Researcher: The target is a PadR family transcriptional regulator: MVPCPEAMRIGSMVKFYTLCLLKEGPKHGYDLLTQLKVKLDSGISTSQVYPFLASLEKHGYIAVKRTGQRGKKVYRLTAEGQLFVNGFLQRFGDLVHLALEPKLRSCTHCGCKLLEGGVQERMGGRKLTFCCHHCAGSFRKMHH

The starting minibinder is: DSELERIMEALERFLEEGPEGLEELIEVLREVGERNDSPEFRAIIRIFIEAVRKAAGNPALRAEVAETIMEFFEIQYMDN

This is the structural model for those sequences.
Amino acid sequence: MVPCPEAMRIGSMVKFYTLCLLKEGPKHGYDLLTQLKVKLDSGISTSQVYPFLASLEKHGYIAVKRTGQRGKKVYRLTAEGQLFVNGFLQRFGDLVHLALEPKLRSCTHCGCKLLEGGVQERMGGRKLTFCCHHCAGSFRKMHH
Amino acid sequence: DSELERIMEALERFLEEGPEGLEELIEVLREVGERNDSPEFRAIIRIFIEAVRKAAGNPALRAEVAETIMEFFEIQYMDN
Repeated sequence: MVPCPEAMRIGSMVKFYTLCLLKEGPKHGYDLLTQLKVKLDSGISTSQVYPFLASLEKHGYIAVKRTGQRGKKVYRLTAEGQLFVNGFLQRFGDLVHLALEPKLRSCTHCGCKLLEGGVQERMGGRKLTFCCHHCAGSFRKMHH
Repeated sequence: DSELERIMEALERFLEEGPEGLEELIEVLREVGERNDSPEFRAIIRIFIEAVRKAAGNPALRAEVAETIMEFFEIQYMDN
């Protein structure tokens, strides 16, 4: 078997959680590394984290600022980075939810999730799902 | 390089062809997962496979799923 790149072997979740940590707010590199070790694996190294941070900066998703007496780097999401991270995490979560729910559906009116049951009504040649008759009635009133 | 290109090409064909492109995409995803010994990564690949199966017949859902998977792999290869 041909060896995989470092990112594809042990640290594949490192990039995902790095984005999650940056979403919380600005971080020193040491803080990022420490929190990643606690969350994932105490063996995580700078070689798994700092190249990714450099790539995020190159893409304009983070800004790096030196602060304090030692000139420690602080990493923070730019406005573009916030849009990217928030959008990706939302879409990734939606994908996971789709994959893991065998029959989970959403009410067309209120958005509540239902595994089975609910009300299906045909409107405009389409079948629409509602969690109850009240939501179906409300939807009809709002769209007529 | 060539792994990312294979993944992107299979996802693009899936977008264009829907169910007809599904089995090729699943095989590509399975092979990518088999090359990685991370249990978490393999779990993500299984999640992707199930998502594309569920989305294949719905063009709008197919687009959302495929684009999310493309984004995931772009992130994974971002520091190449």

Where do they meet?

Modeller: Binder helices 3 and 4 cover a largely hydrophobic target surface that includes Phe88, Phe92, Leu95 and Leu98, while the binder's tail reaches the target's Lys15, Phe52 and Ser55. All structures and binding changes here are a model's predictions, not measurements.

Researcher: What do Val65Gln and Ile75Pro, both in helix 4, do to the starting design?

Modeller: The modelled interface deteriorates. Gln65 meets the target's Leu95 and Leu98 more fully than valine does, but Pro75 gives up isoleucine's contacts with target Leu19, Phe52 and Phe88. The binder shifts, losing backbone hydrogen bonds to target Lys15 and Ser55. Proline, short and disruptive to helices, is the likelier cause. The start remains the running best.

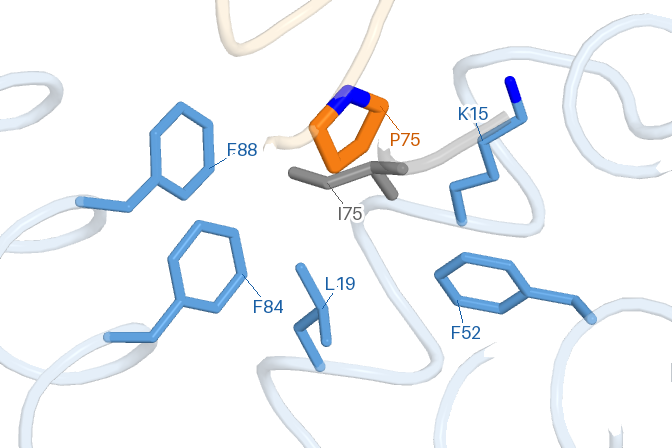
Ile75Pro near target Lys15, Leu19, Phe52, Phe84 and Phe88, with the old side chain gray, the new orange and target residues blue. The close-ups each come from a single predicted structure, whose polar contacts are dashed; only those that persist from model to model count as bonds in the text.

Researcher: And Ala51Trp in helix 3, with Leu61Phe in helix 4?

Modeller: That variant is predicted to bind far worse. Trp51 still touches the target's Leu95, but Phe61 loses leucine's hold on target Leu98. The binder moves, and helix 3 loses contacts with target Phe92, Val96 and Ala99. The added bulk may not fit.

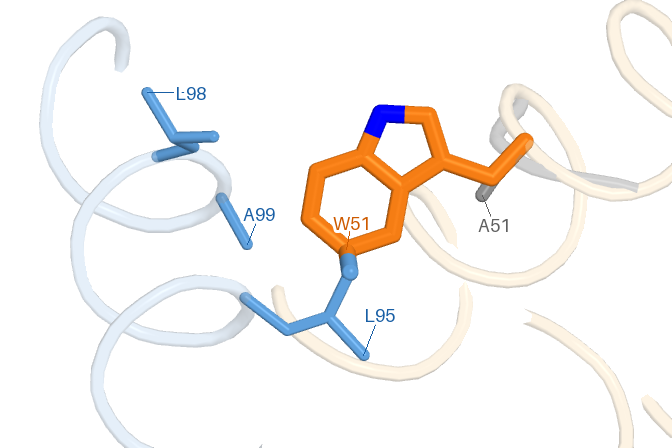
Ala51Trp near target Leu95, Leu98 and Ala99, with the old binder laid onto the new pose.

Researcher: What about Phe48Ile and Ala51Tyr, both in helix 3?

Modeller: They are predicted to destabilize the complex greatly. Originally both positions touch the target's Leu95, and Phe48 also meets target Phe92. The variant has no reliable placement, so its contacts can't be read. A large ring at 51 is again a suspect, though not tested alone.

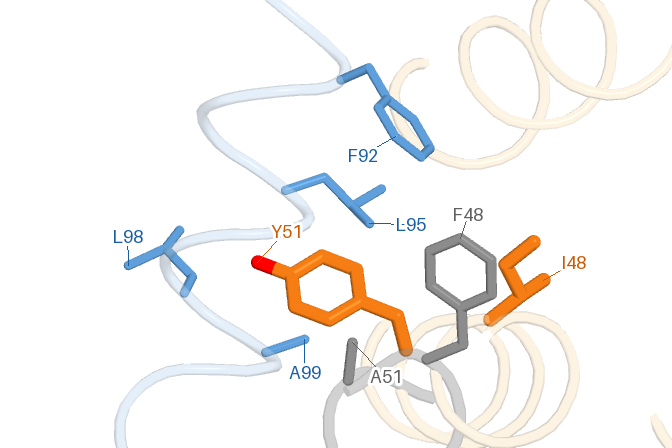
Ala51Tyr and Phe48Ile near target Phe92, Leu95, Leu98 and Ala99.

Researcher: Suppose we combine Leu61Arg with Met78Glu in the tail?

Modeller: The design is predicted to bind worse. Arg61 only grazes the target's Leu98. Met78 lies against target Phe52, Leu56, His59 and Tyr61, whereas Glu78 gives up that packing and hydrogen-bonds to target Ser55 and Lys15. A charged group probably suits this largely nonpolar pocket poorly.

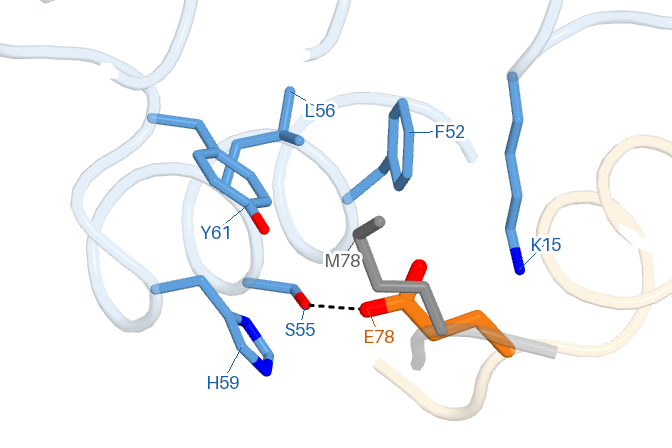
Met78Glu among target Lys15, Phe52, Ser55, Leu56, His59 and Tyr61.

Researcher: How do Arg35Lys in helix 2 and Val65Thr fare?

Modeller: The modelled interface is essentially unchanged, so neither is kept. Position 35 has no lasting target contact either way. Threonine, shaped much like valine, rests on the target's Leu95, which valine only brushes.

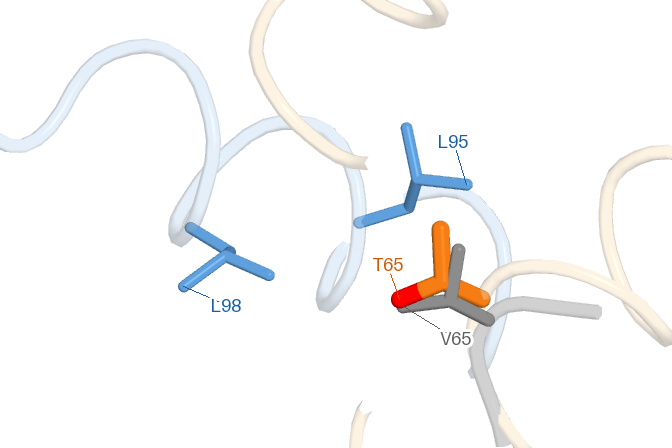
Val65Thr beside target Leu95 and Leu98.

Researcher: And Glu3Arg in helix 1, with Glu50Gln in helix 3?

Modeller: Predicted binding stays about level. Position 3 skims the target's Met8 before and after, with arginine also grazing target Pro5. Gln50 touches target Ala99 just as glutamate does. Neither charge appears to matter much.

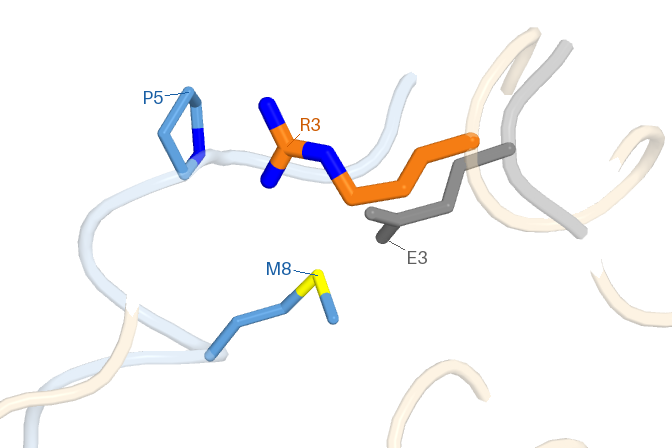
Glu3Arg near target Pro5 and Met8.

Researcher: What comes of Glu40Leu in helix 3 and Gln76Arg in helix 4?

Modeller: The complex is predicted to be about as stable as before. Leu40 keeps the contact with the target's Met13. Position 76 bonds to target Lys15 through its own backbone, which arginine does equally well. Binder Phe72 and Ile75 pick up target Phe16, without evident benefit.

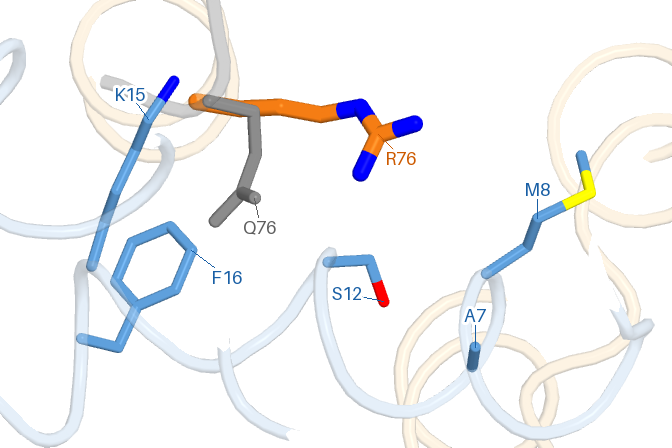
Gln76Arg near target Met8, Ser12, Lys15 and Phe16.

Researcher: What if Phe48Val comes with Ile75Trp?

Modeller: The modelled interface deteriorates sharply. Val48 loses the target's Phe92 and hardly reaches target Leu95. Trp75 keeps isoleucine's partners and adds target Leu56, but more contacts need not mean a better fit. Either lost packing at 48 or crowding at 75 could be responsible.

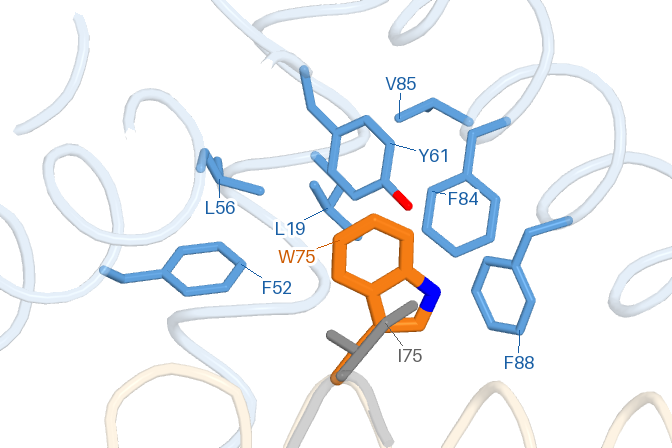
Ile75Trp among target Leu19, Phe52, Leu56, Phe84 and Phe88.

Researcher: How about Glu34Arg in helix 2 and Lys54His in helix 3?

Modeller: Predicted binding hardly moves. Position 34 has no stable contact with the target. Lys54 hydrogen-bonds to the backbone of target Leu98, Ala99 and Glu101, while His54 simply leans on target Leu98 and Pro102. Those bonds look dispensable, or the new packing offsets their loss.

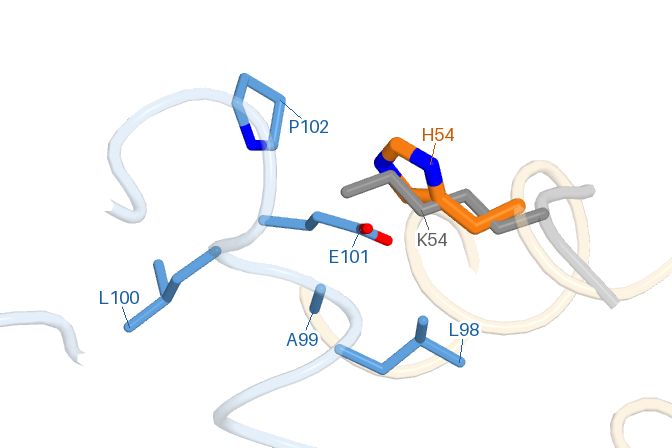
Lys54His beside target Leu98, Ala99, Glu101 and Pro102.

Researcher: And shortening two helix 4 residues, with Glu71Asp and Ile75Ala?

Modeller: This is predicted to bind much worse. Asp71 preserves both the salt bridge to the target's Arg91 and the contact with target Phe88. Ala75, however, loses target Leu19, Phe84 and Phe88, and binder Met78 loses its bond to target Ser55. An underfilled hydrophobic pocket at 75 is the likely explanation.

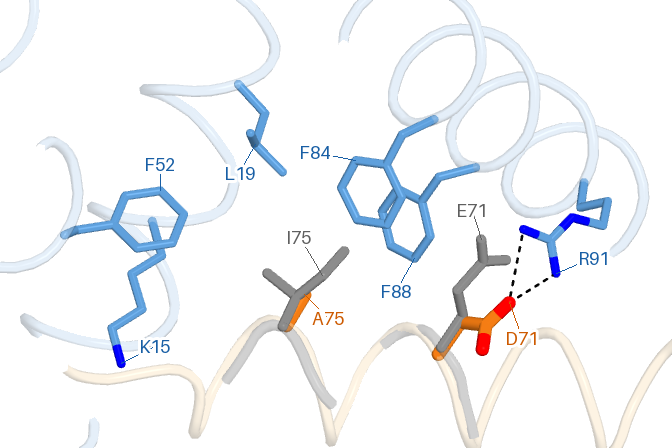
Ile75Ala and Glu71Asp near target Leu19, Phe52, Phe84, Phe88 and Arg91.

Researcher: What happens with Phe48Ala and Gln76His?

Modeller: The modelled interface holds about steady, so the start is still the running best. His76 retains the backbone bond to the target's Lys15. Ala48 loses target Phe92 and scarcely meets Leu95, much like Val48. That loss being tolerated here points toward Trp75 as the trouble in the earlier pair.

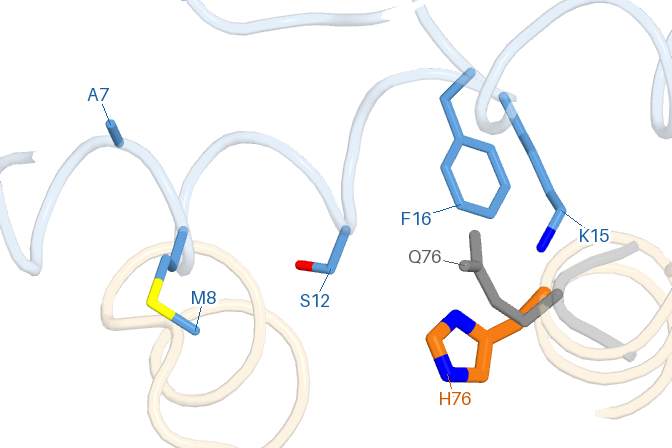
Gln76His near target Met8, Ser12, Lys15 and Phe16.

Researcher: What about Val52Ala in helix 3 and Glu74Arg in helix 4?

Modeller: The modelled interface improves, and this becomes the running best. Neither position makes a persistent target contact before or after, so the contacts don't explain the gain, and neither change can be credited alone.

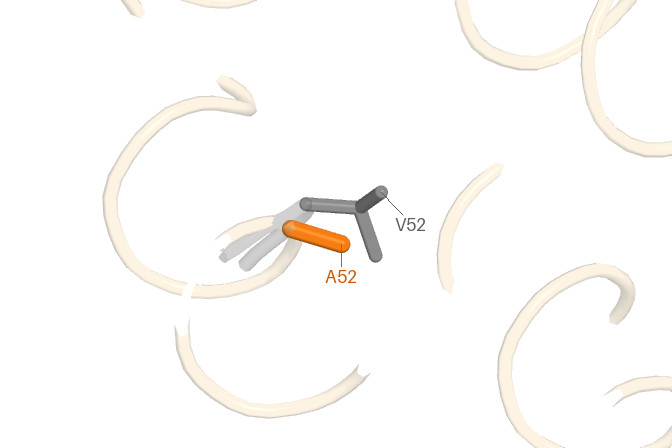
Val52Ala, with no target residue close enough to be drawn.

Researcher: On that new background, what do Phe48Leu and Glu50Pro do?

Modeller: They are predicted to destabilize the complex and are dropped. Leu48 keeps the target's Leu95 but loses Phe92, and Pro50 slackens the contact with target Ala99. Binder Glu71 also loses its salt bridge to target Arg91. Since alanine is tolerated at 48, proline distorting helix 3 seems the more plausible cause.

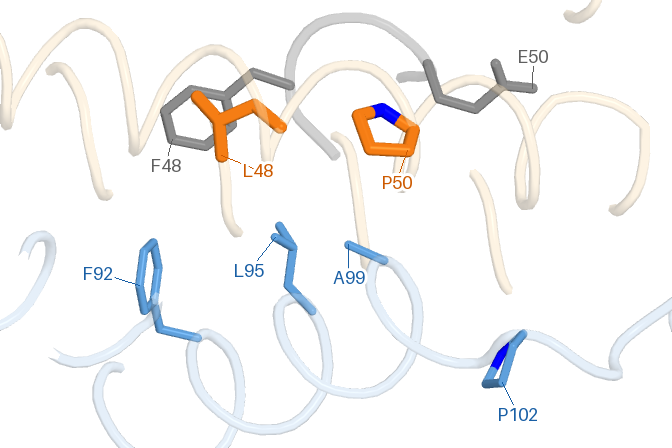
Phe48Leu and Glu50Pro near target Phe92, Leu95, Ala99 and Pro102.

Researcher: And Asn36Ser, in the loop before helix 3, with Glu50Ile?

Modeller: The design is predicted to bind better, and both changes join the running best. Ser36 touches the target's Gly11 and bonds to its backbone, as asparagine does. Ile50 stays on target Ala99, while binder Ile47 loses that contact. A hydrophobic side chain may suit alanine's methyl group better than glutamate or glutamine, but the serine could equally contribute.

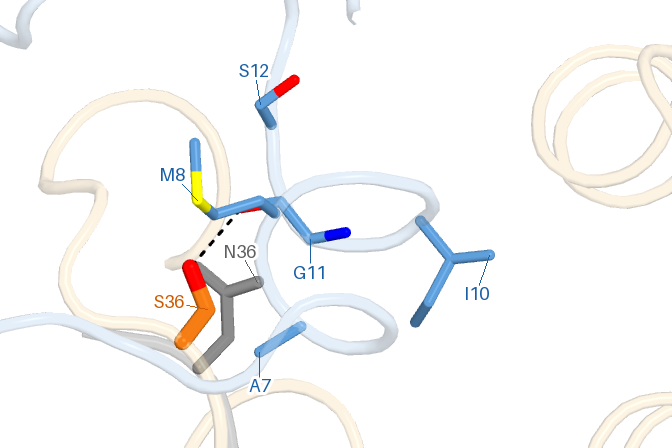
Asn36Ser near target Ile10, Gly11 and Ser12.

Researcher: What follows from Glu3Gln with Phe41Tyr in helix 3?

Modeller: Predicted stability is much the same, so the running best stands. Position 3 has no regular target contact in either form. Tyr41 covers the target's Gly11, Ser12 and Met13 as phenylalanine does, and a new hydrogen bond from binder Asn80 to target Glu6 brings no clear gain.

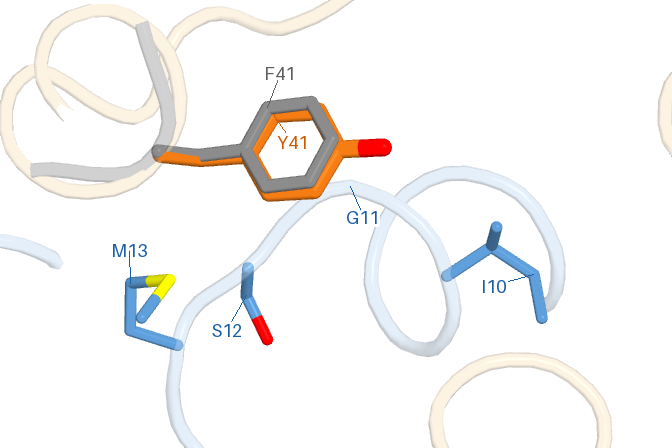
Phe41Tyr against target Gly11, Ser12 and Met13.

Researcher: And Phe41Tyr paired instead with Phe72Trp in helix 4?

Modeller: There is no appreciable change in the modelled interface. Tyr41 again keeps its partners. Trp72 retains the target's Met13, Phe88 and Phe92 and adds Phe16, while binder Gln76 loses hydrogen bonds to the backbone of target Ile10 and Ser12. The larger ring seems to fit, perhaps with gains and losses cancelling.

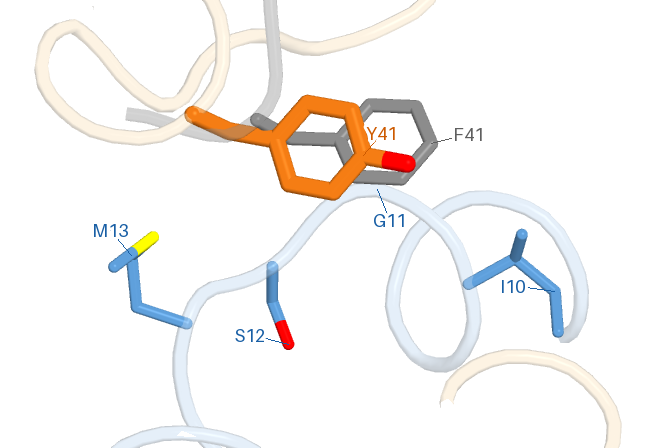
Phe41Tyr beside target Ile10, Gly11, Ser12 and Met13.

Researcher: What do Lys54Ser and Leu61Arg do?

Modeller: The variant is predicted to bind about as well, and is not kept. Ser54 gives up lysine's bonds to the target backbone but still touches target Leu98, as does Arg61, presumably through its nonpolar stem. This points to Met78Glu as the costlier partner of Leu61Arg earlier, although the background differs.

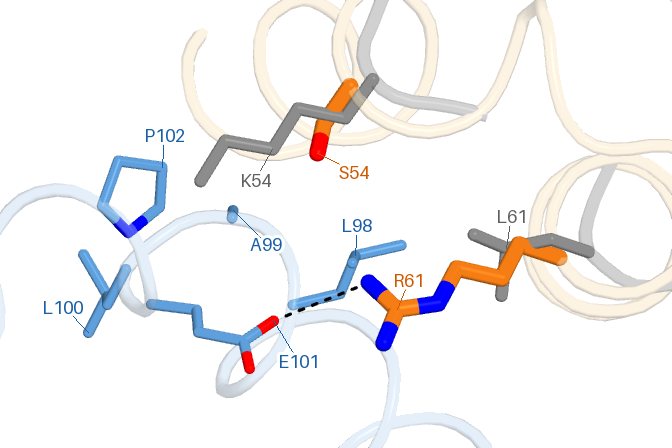
Lys54Ser and Leu61Arg near target Leu98, Ala99 and Glu101.

Researcher: Which design comes out best overall?

Modeller: The one carrying Asn36Ser, Glu50Ile, Val52Ala and Glu74Arg. It is predicted to bind far better than the start, with a confidently modelled interface: DSELERIMEALERFLEEGPEGLEELIEVLREVGERSDSPEFRAIIRIFIIAARKAAGNPALRAEVAETIMEFFRIQYMDN

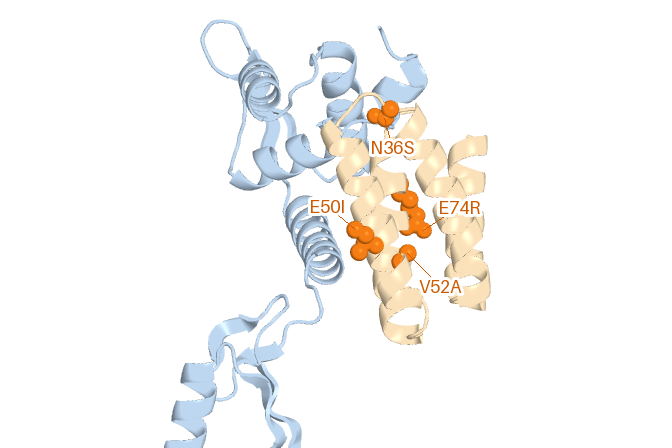
The final complex, with the target pale blue, the binder pale orange and side chains that differ from the start as orange spheres.

Researcher: So what does this target want from a binder?

Modeller: The predictions favor a well-fitted hydrophobic face, though every step pairs two changes, so individual roles are inferred. Binder position 75 seems to need a medium, branched side chain like isoleucine against target Leu19, Phe52, Phe84 and Phe88. Methionine at 78 suits the pocket by target Phe52 and Leu56, and position 51 is best left small against target Leu95. Aromatic rings at 41 and 72 cover target Met13, and an acid at 71 pairs with target Arg91, although neither rings nor acid are tested by removal.

The favored design also combines Ser36 with Ile50, and Ala52 with Arg74, the latter pair for reasons the contacts leave open. Positions 54 and 76 accept varied side chains, and 48 and 61 accept some substitutions. The predictions argue against proline in the contacting helices, large rings at 51, a much larger or smaller residue at 75, and a negative charge at 78.